# Design review: a minibinder against spermidine synthase

The target is spermidine synthase from Pseudogulbenkiania subflava, and the sequence used may represent a single domain of it.

Target sequence: MNLINPQIQACAEAMMSFSLFISEPKDILIVGGNNSFLPIFCTQCFPDAIVTMLEVDKNTLAMRNEEAASSNLDNLRVINADAGIYLSHKSNAVDAILLDVYSKKTVSAPLRRQFFYDGCHLALREKGIVVANFTGDLKRTAACRVYLRDTFERQAYRMLTKGGSNLISLALKGMPMLDLLDMKKRAQEVQKKIGLDLFFYLEQMQQLCQQSQLQNVQ

Starting binder, 93 residues: MSKEEKIEIKARRYLRRLYSQAFKFAFKEAAKYFGDDFMDELHKVLYKIFEKAYNVLLKFLKKNPDAKDSKAIKKVKKKVRKLIKREVKKLAQ

The predicted pose of the binder on its target:
Amino acid sequence: MNLINPQIQACAEAMMSFSLFISEPKDILIVGGNNSFLPIFCTQCFPDAIVTMLEVDKNTLAMRNEEAASSNLDNLRVINADAGIYLSHKSNAVDAILLDVYSKKTVSAPLRRQFFYDGCHLALREKGIVVANFTGDLKRTAACRVYLRDTFERQAYRMLTKGGSNLISLALKGMPMLDLLDMKKRAQEVQKKIGLDLFFYLEQMQQLCQQSQLQNVQ
Amino acid sequence: MSKEEKIEIKARRYLRRLYSQAFKFAFKEAAKYFGDDFMDELHKVLYKIFEKAYNVLLKFLKKNPDAKDSKAIKKVKKKVRKLIKREVKKLAQ
């Protein structure tokens, strides 16, 4: 049984903010299978991309496989694998990594270590991005954000989801400058393609860039 | 960015450059003692070793801010390989 939860859909929409930074990803990796909206949004928005979802829980895996088959999501692969081990063999292999391992209880063990994020960085192609929804225990989620920030050499940002319930982290590999005009164009294209409104997240990026510019000048 | 932050970033970069080499070396060492399905143990060994290697590298760079990249990396690579041999052997006991 698949219950629709507005907060789960809102979190998947927030995670789609990675598309503000990448026009035509070829390889998208989703870590965690609890959010059924995220792989649908990714496959619909980027039909030419290979979307890979990693899930360790066999019941959740079976549900995602059934949904993939019934929805004809031909570019989605659902794999039973530990993300830490999966990423340890990858170099320049993906354009986006979406860490959607949230639960009301805890962040999974691999994600609680600096080593995991170093693996993410190596697995990403240049100009690649990690987007993470760290939920649960405040101390552990704060530590995970520090690991992500430190691995990505402080090219990391945080944004609130609609409704303010979650804090989404973003980290960029090798991008020297944020181009707000390009991000606006990408937001418009996503809205045309799949009906998602990413302007709430674009506005937050605009505010972060303005604050950074003011701090640098003063 | 602060001088300390620049050193931290440099240490992280050097460690990442060793990542695939360390896995390759650890895999080779583990194959001496184990059959198949040792990747999970290998991953556990490596994350602990990398935490130690980061601290060693950070301490070295703070004391030697003008050290060449190749010298710092070679020193840490030697330490990482030594630790891998030791920890893999411990797992085999």
């Amino acid at each position: 049984m698949n219950l629709i939860n507005p907060q789960i859909q809102a979190c998947a929409e927030a995670m789609m903010s990675f598309s503000l930074f990448i026009s035509e990803p070829k390889d998208i990796l989703i870590v965690g299978g609890n959010n059924s909206f995220l792989p649908i949004f990714c496959t619909q928005c980027f039909p030419d991309a290979i979307v890979t979802m990693l899930e360790v829980d066999k019941n959740t895996l079976a549900m995602r496989n059934e949904e993939a088959a019934s929805s004809n999501l031909d570019n989605l692969r659902v794999i039973n694998a530990d993300a830490g081990i999966y990423l340890s063999h990858k170099s320049n292999a993906v354009d986006a990594i979406l860490l959607d391992v949230y639960s009301k209880k805890t962040v999974s063990a691999p994600l609680r270590r600096q080593f995991f994020y170093d693996g993410c960085h190596l697995a990403l192609r240049e100009k690649g991005i990690v987007v993470a929804n760290f939920t649960g225990d405040l101390k552990r989620t704060a530590a995970c954000r520090v690991y992500l920030r430190d691995t990505f050499e402080r090219q990391a940002y945080r944004m609130l989801t609609k409704g303010g319930s979650n804090l989404i982290s973003l980290a960029l590999k090798g991008m020297p400058m944020l181009d707000l005009l390009d991000m606006k164009k990408r937001a418009q294209e996503v809205q045309k393609k799949i009906g998602l409104d990413l302007f709430f997240y674009l506005e937050q990026m605009q505010q972060l860039c303005q604050q950074s510019q003011l701090q640098n000048v003063q | 960015m602060s001088k300390e932050e620049k050193i931290e970033i440099k240490a992280r970069r050097y460690l990442r450059r060793l990542y695939s080499q360390a896995f390759k070396f650890a895999f080779k060492e583990a194959a001496k003692y184990f059959g198949d399905d040792f990747m999970d143990e290998l991953h556990k060994v490596l994350y602990k070793i990398f935490e130690k290697a980061y601290n060693v590298l950070l301490k070295f760079l703070k004391k030697n801010p003008d050290a060449k990249d190749s010298k710092a990396i070679k020193k840490v690579k030697k330490k990482v390989r030594k630790l891998i041999k030791r920890e893999v052997k411990k797992l085999a006991q």

The site is mostly helical. Target residues I85, F115 and L122 offer nonpolar surface, with S88 and H89 forming a polar edge. Charge comes from the target's D118 and its loop residues R113, E153 and R154. All structures and binding outcomes described here are computational predictions, not measurements.

The starting binder meets this site with two helices. Helix 1 presents E5, E8, I9, R12, R13, R16, Y19 and F23, and helix 2 presents M39, H43, L46, Y47 and F50. Each candidate is made from the current lead, initially the starting binder, and compared with it. All substitutions are in the binder.

1. The R12N and Y19F substitutions, both in helix 1, reduce predicted affinity for the target. In the current lead, R12 rests against target Q114 and forms a salt bridge with D118, while Y19 lies across target S88, F115, D118, G119 and L122. The candidate docks differently: N12 touches target R113 and hydrogen bonds to Y147 and the Q114 backbone, and F19 has no lasting contact. The new hydrogen bonds apparently do not make up for the lost ion pair and ring packing, though this candidate cannot separate the two substitutions.

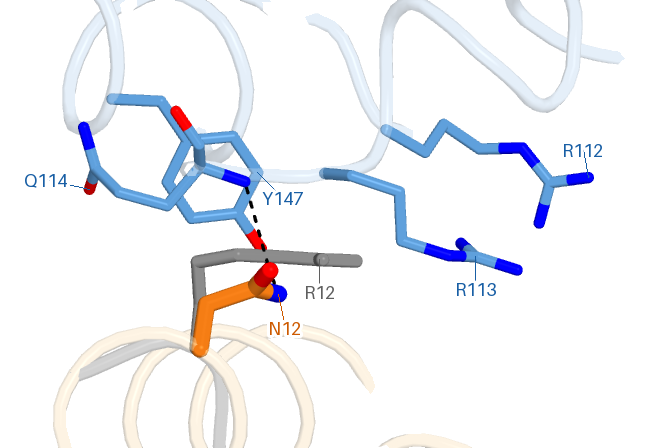
R12N near target R112, R113, Q114 and Y147, with the old binder overlaid on the new pose, the old side chain gray, the new one orange and target residues blue. Dashes in these pictures mark polar contacts in a single prediction; a bond that most other predictions lack is treated as absent in the text.

2. R16L in helix 1 with F50V in helix 2 is predicted to strongly disfavor complex formation. Binder R16 forms salt bridges with target D118 and E153, hydrogen bonds to H121 and the T151 backbone, and touches L122. Binder F50 sits against target F115. The candidate cannot be placed reliably on the target, so its contacts are unknown. Leucine cannot supply arginine's polar bonds and valine has less reach than phenylalanine, so either change could be responsible.

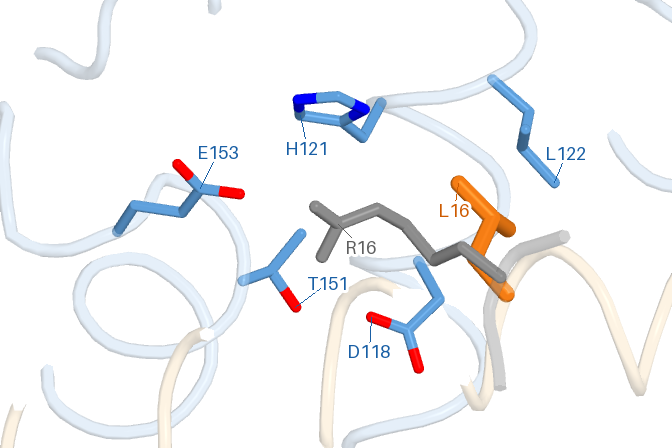
R16L overlaid on the earlier pose, with target D118, H121, L122, T151 and E153.

3. Once Y19F is introduced alone, the modelled interaction weakens sharply. F19 still meets target S88, F115 and L122 but no longer reaches D118 or G119, and binder H43 and L46 both lose contact with target F115. Only a hydroxyl has been removed, which suggests that it helps seat the ring and, indirectly, helix 2. It makes no evident hydrogen bond to the target in the current lead, so the loss cannot be assigned to one.

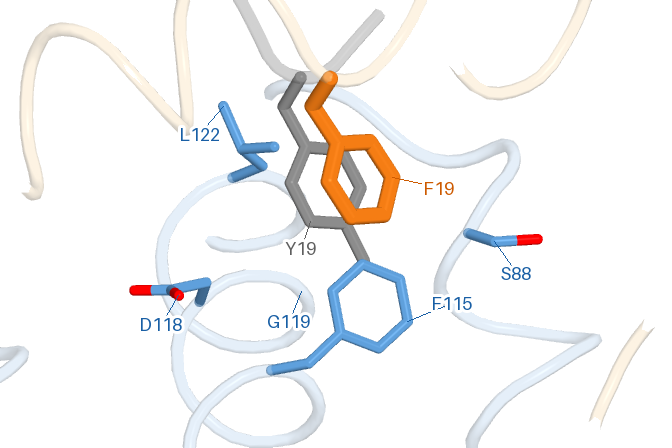
Y19F among target S88, F115, D118, G119 and L122.

4. The M39T change in helix 2 is expected to hurt binding. M39 leans on target H89, whereas the shorter, branched threonine only grazes I85. Binder H43 also loses target G84 and F115, and binder Y19 gives up G119 while gaining a hydrogen bond to D118. Methionine's length and flexibility may help keep this part of the helix settled against the target.

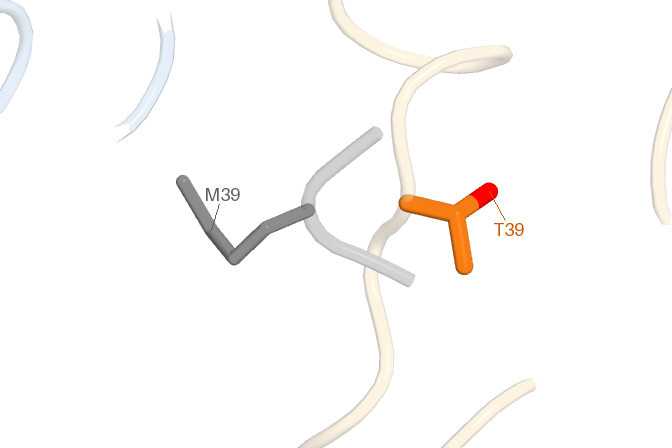
M39T with the old binder overlaid on the new pose and no target residue near enough to draw.

5. The R13H and Y47H variant is predicted to bind far less strongly than the current lead. R13, in helix 1, forms a salt bridge with target E153. Y47, in helix 2, hydrogen bonds to target R113 and lies against both R113 and F115. No dependable bound arrangement emerges for the candidate. A short, mostly uncharged histidine is probably a poor partner for E153, but the share due to each substitution is unresolved.

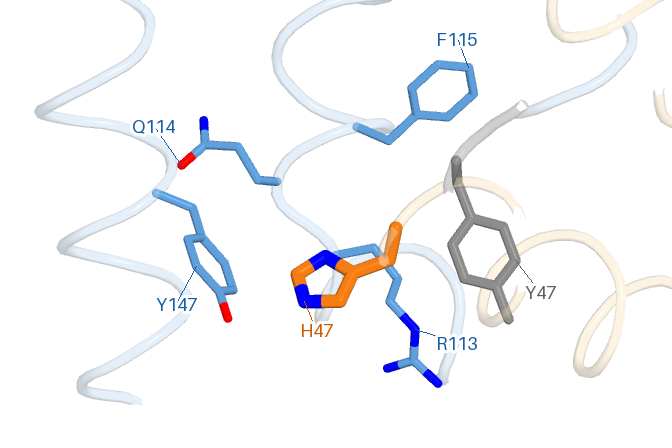
Y47H beside target R113, Q114, F115 and Y147.

6. The Y19K and F23L substitutions greatly reduce computed affinity. They remove aromatic rings from successive turns of helix 1, where Y19 covers the patch around target F115 and L122, and F23 touches target S88. The resulting complex is too uncertain to read contacts from. Placing a charged lysine over that largely nonpolar patch is a plausible cause, although F23L may contribute.

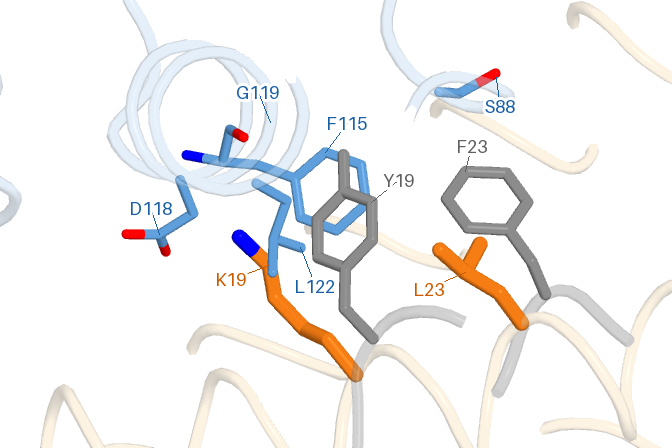
Y19K and F23L overlaid on the earlier pose, with target S88, F115, D118, G119 and L122.

7. E5N together with R12H is expected to disfavor complex formation by a wide margin. In the current lead, these helix 1 residues form salt bridges, E5 with target R154 and R12 with target D118. The candidate has no trustworthy docked structure. Removing both charges may loosen the early turns of the helix from the target, but neither substitution is tested alone.

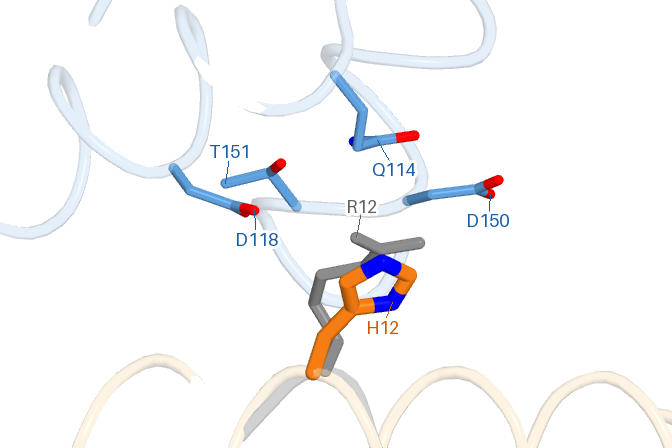
R12H overlaid on the earlier pose, with target Q114, D118, D150 and T151.

8. Once L46M is introduced in helix 2, the predicted interaction weakens. L46 contacts target F115, while M46 finds no consistent partner, and binder R16 loses its hydrogen bond to target H121. Both side chains are nonpolar, so shape probably matters here: branched leucine may fit against the ring better than the more mobile methionine.

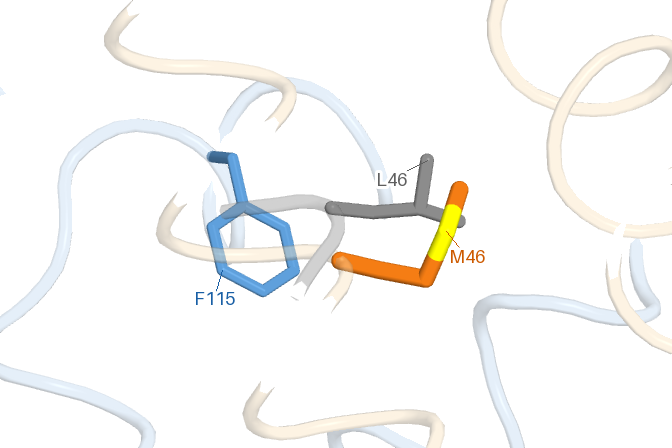
L46M next to target F115.

9. The F27E and D40E changes help predicted binding. F27, in helix 1, has no stable contact with the target, but E27 hydrogen bonds to target H89. Position 40, in helix 2, only brushes target I85 with either acid. The contacts point to E27, whose carboxylate suits a histidine at the polar edge, though the pair is never separated. Both substitutions are carried forward in the current lead.

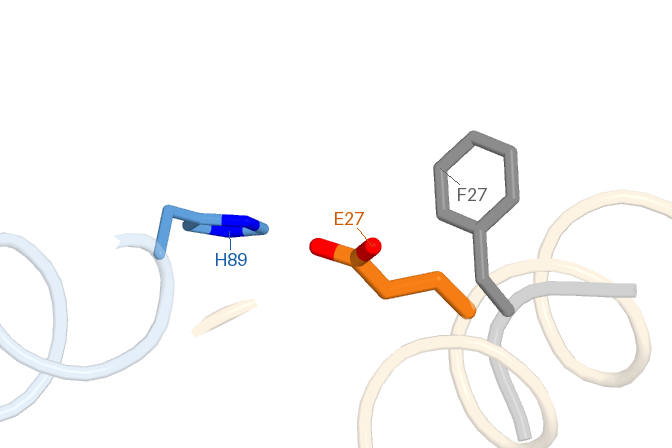
F27E next to target H89.

10. In the computed comparison, the F23R variant binds more strongly than the current lead. F23 at this stage rests against target S88 and H89. Arginine keeps both contacts and adds hydrogen bonds to H89 and the S88 backbone. Binder H43 gains a hydrogen bond to target S88 and leaves G84, while binder Y47 loses its hydrogen bond to target R113. Arginine seems to suit this edge because its long stem preserves packing and its tip supplies donors that phenylalanine lacks. F23R is kept.

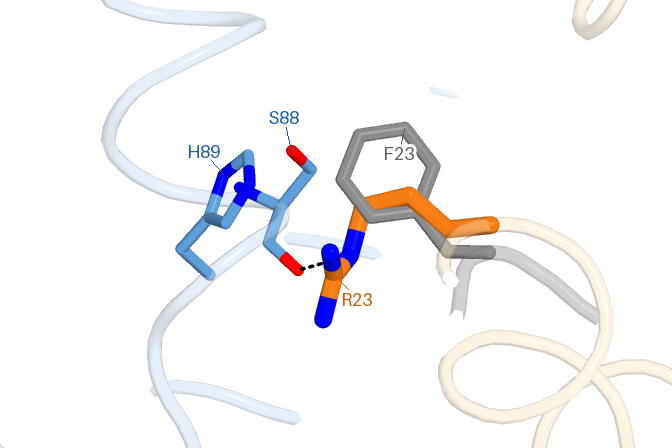
F23R beside target S88 and H89.

11. The E40K and Y47Q substitutions in helix 2 greatly reduce predicted affinity. Local contacts do not explain this, since K40 still skims target I85 and Q47 still meets R113 and F115. Farther away, binder R12 and R16 lose their salt bridges to target D118, and R16 loses its hydrogen bond to H121. In return, R12 gains a hydrogen bond to target Q114, and binder H43 regains target G84 and F115. The pair may shift how the helices sit, but the role of the charge reversal cannot be isolated. Neither substitution is kept.

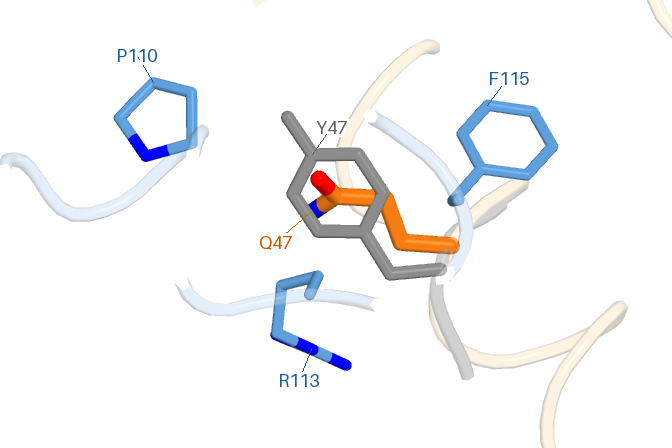
Y47Q near target P110, R113 and F115.

12. H43I with Y47S, both in helix 2, is predicted to favor complex formation. H43 touches target I85 and hydrogen bonds to S88, whereas I43 spans the nonpolar I85 and F115. S47, though small, retains contact with target R113 and F115. Binder K48 now lies against target R113 despite their like charges. Binder R16 loses its salt bridge to target D118, and binder Y19 loses a hydrogen bond it had acquired to the F115 backbone. A better nonpolar fit at position 43 may outweigh these costs, although serine could share the credit. Both substitutions join the current lead.

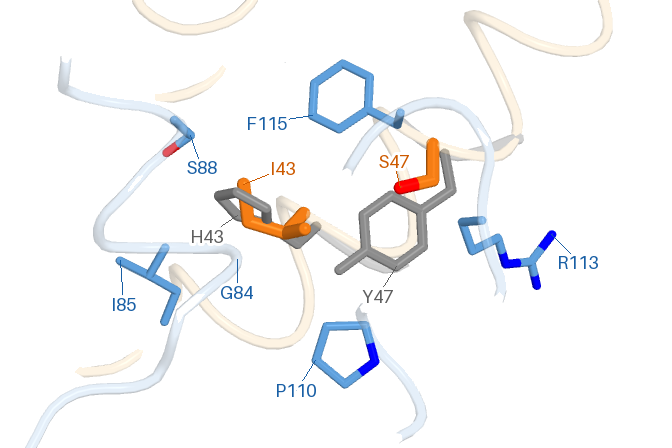
H43I and Y47S with target G84, I85, S88, P110, R113 and F115.

13. Once Y19T and I43Y are introduced, the modelled interaction weakens. T19 keeps target F115 and L122 but loses S88, D118 and G119. Y43 adds target G84 and S88 to the existing I85 and F115 contacts, while binder S47 parts from target R113. A tyrosine on helix 2 apparently does not replace the one removed from helix 1, and its bulk may carry a cost of its own. The current lead stands.

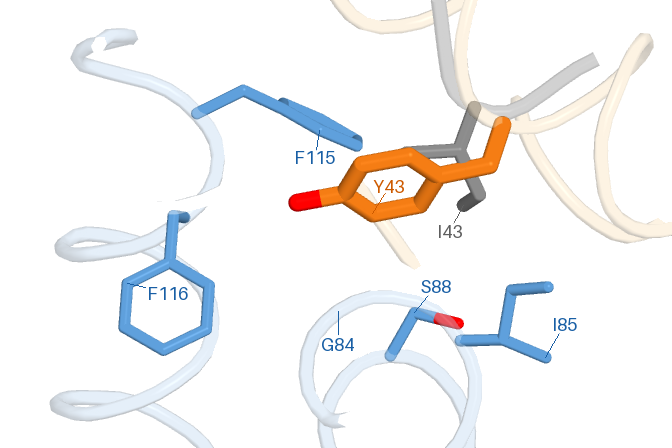
I43Y among target G84, I85, S88, F115 and F116.

14. The E8Q change in helix 1 is roughly neutral for predicted binding. E8 forms a salt bridge with target R154 in the starting binder but makes only glancing contact in the current lead. Q8 hydrogen bonds to the same arginine without a clear benefit, suggesting that the charge here is dispensable. E8 is retained.

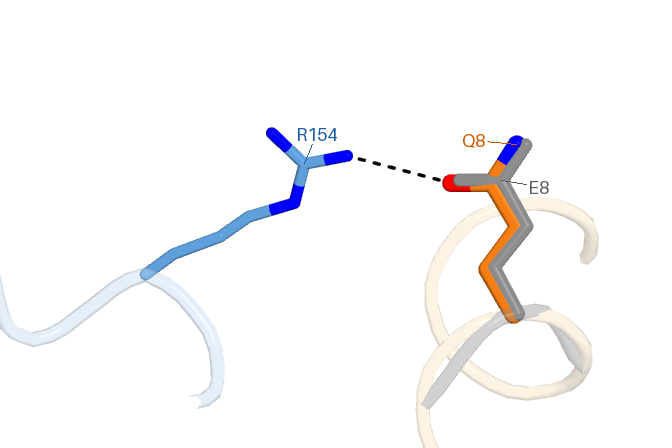
E8Q next to target R154.

15. The E5D variant is expected to bind about as strongly as the current lead. Near the start of helix 1, E5 both lies against target R154 and forms a salt bridge with it. The shorter aspartate loses the packing but keeps the bridge, so side-chain length appears to matter little while the ion pair survives. E5 is retained.

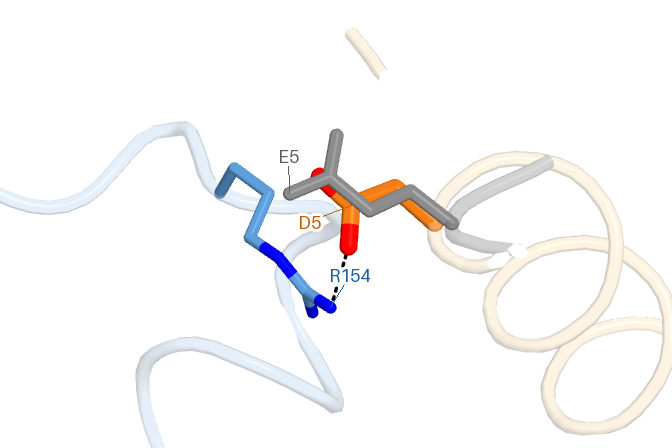
E5D next to target R154.

The best design overall is candidate 12, which carries F23R, F27E, D40E, H43I and Y47S. It is predicted to bind far better than the starting binder, and its interface is modelled with confidence.

Final sequence: MSKEEKIEIKARRYLRRLYSQARKFAEKEAAKYFGDDFMEELIKVLSKIFEKAYNVLLKFLKKNPDAKDSKAIKKVKKKVRKLIKREVKKLAQ

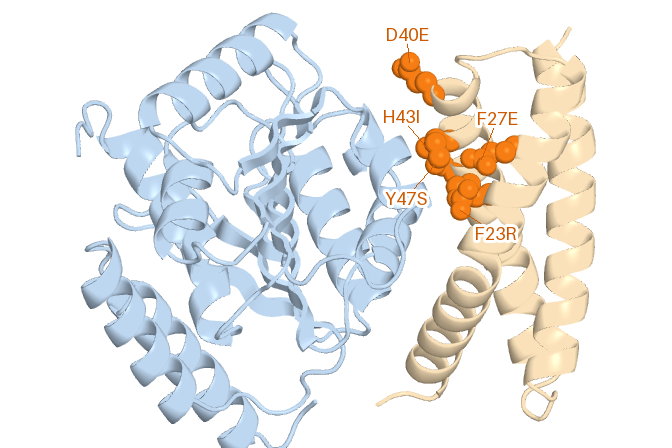
The whole final complex, with the target pale blue, the binder pale orange and the side chains that differ from the start as orange spheres.

For this target, the predictions favor a nonpolar center built around target F115. Binder position 19 is best left as tyrosine, covering the surface from target S88 to L122, since even phenylalanine is much poorer. On helix 2, the favored set is M39 and I43 against target I85, with I43, L46 and F50 against F115. Single substitutions support methionine at 39 and leucine at 46, while the evidence for I43 and F50 comes from paired changes. Position 47 can be as small as serine, at least alongside I43.

Around that center, the predictions favor complementary polar side chains. Binder R23 hydrogen bonds to target S88 and H89, with E27 also engaging H89. At the other end, binder R13 and R16 pair with target E153, R16 also bonds to H121 and the T151 backbone, and either acid at binder position 5 pairs with target R154. Position 8 tolerates glutamine, and the final design does without salt bridges to target D118.

The predictions argue against replacing binder Y19, shortening M39 to threonine or exchanging L46 for methionine. They also disfavor every candidate that removes R12, R13 or R16 or puts lysine at position 40, though each of those changes comes with a second substitution.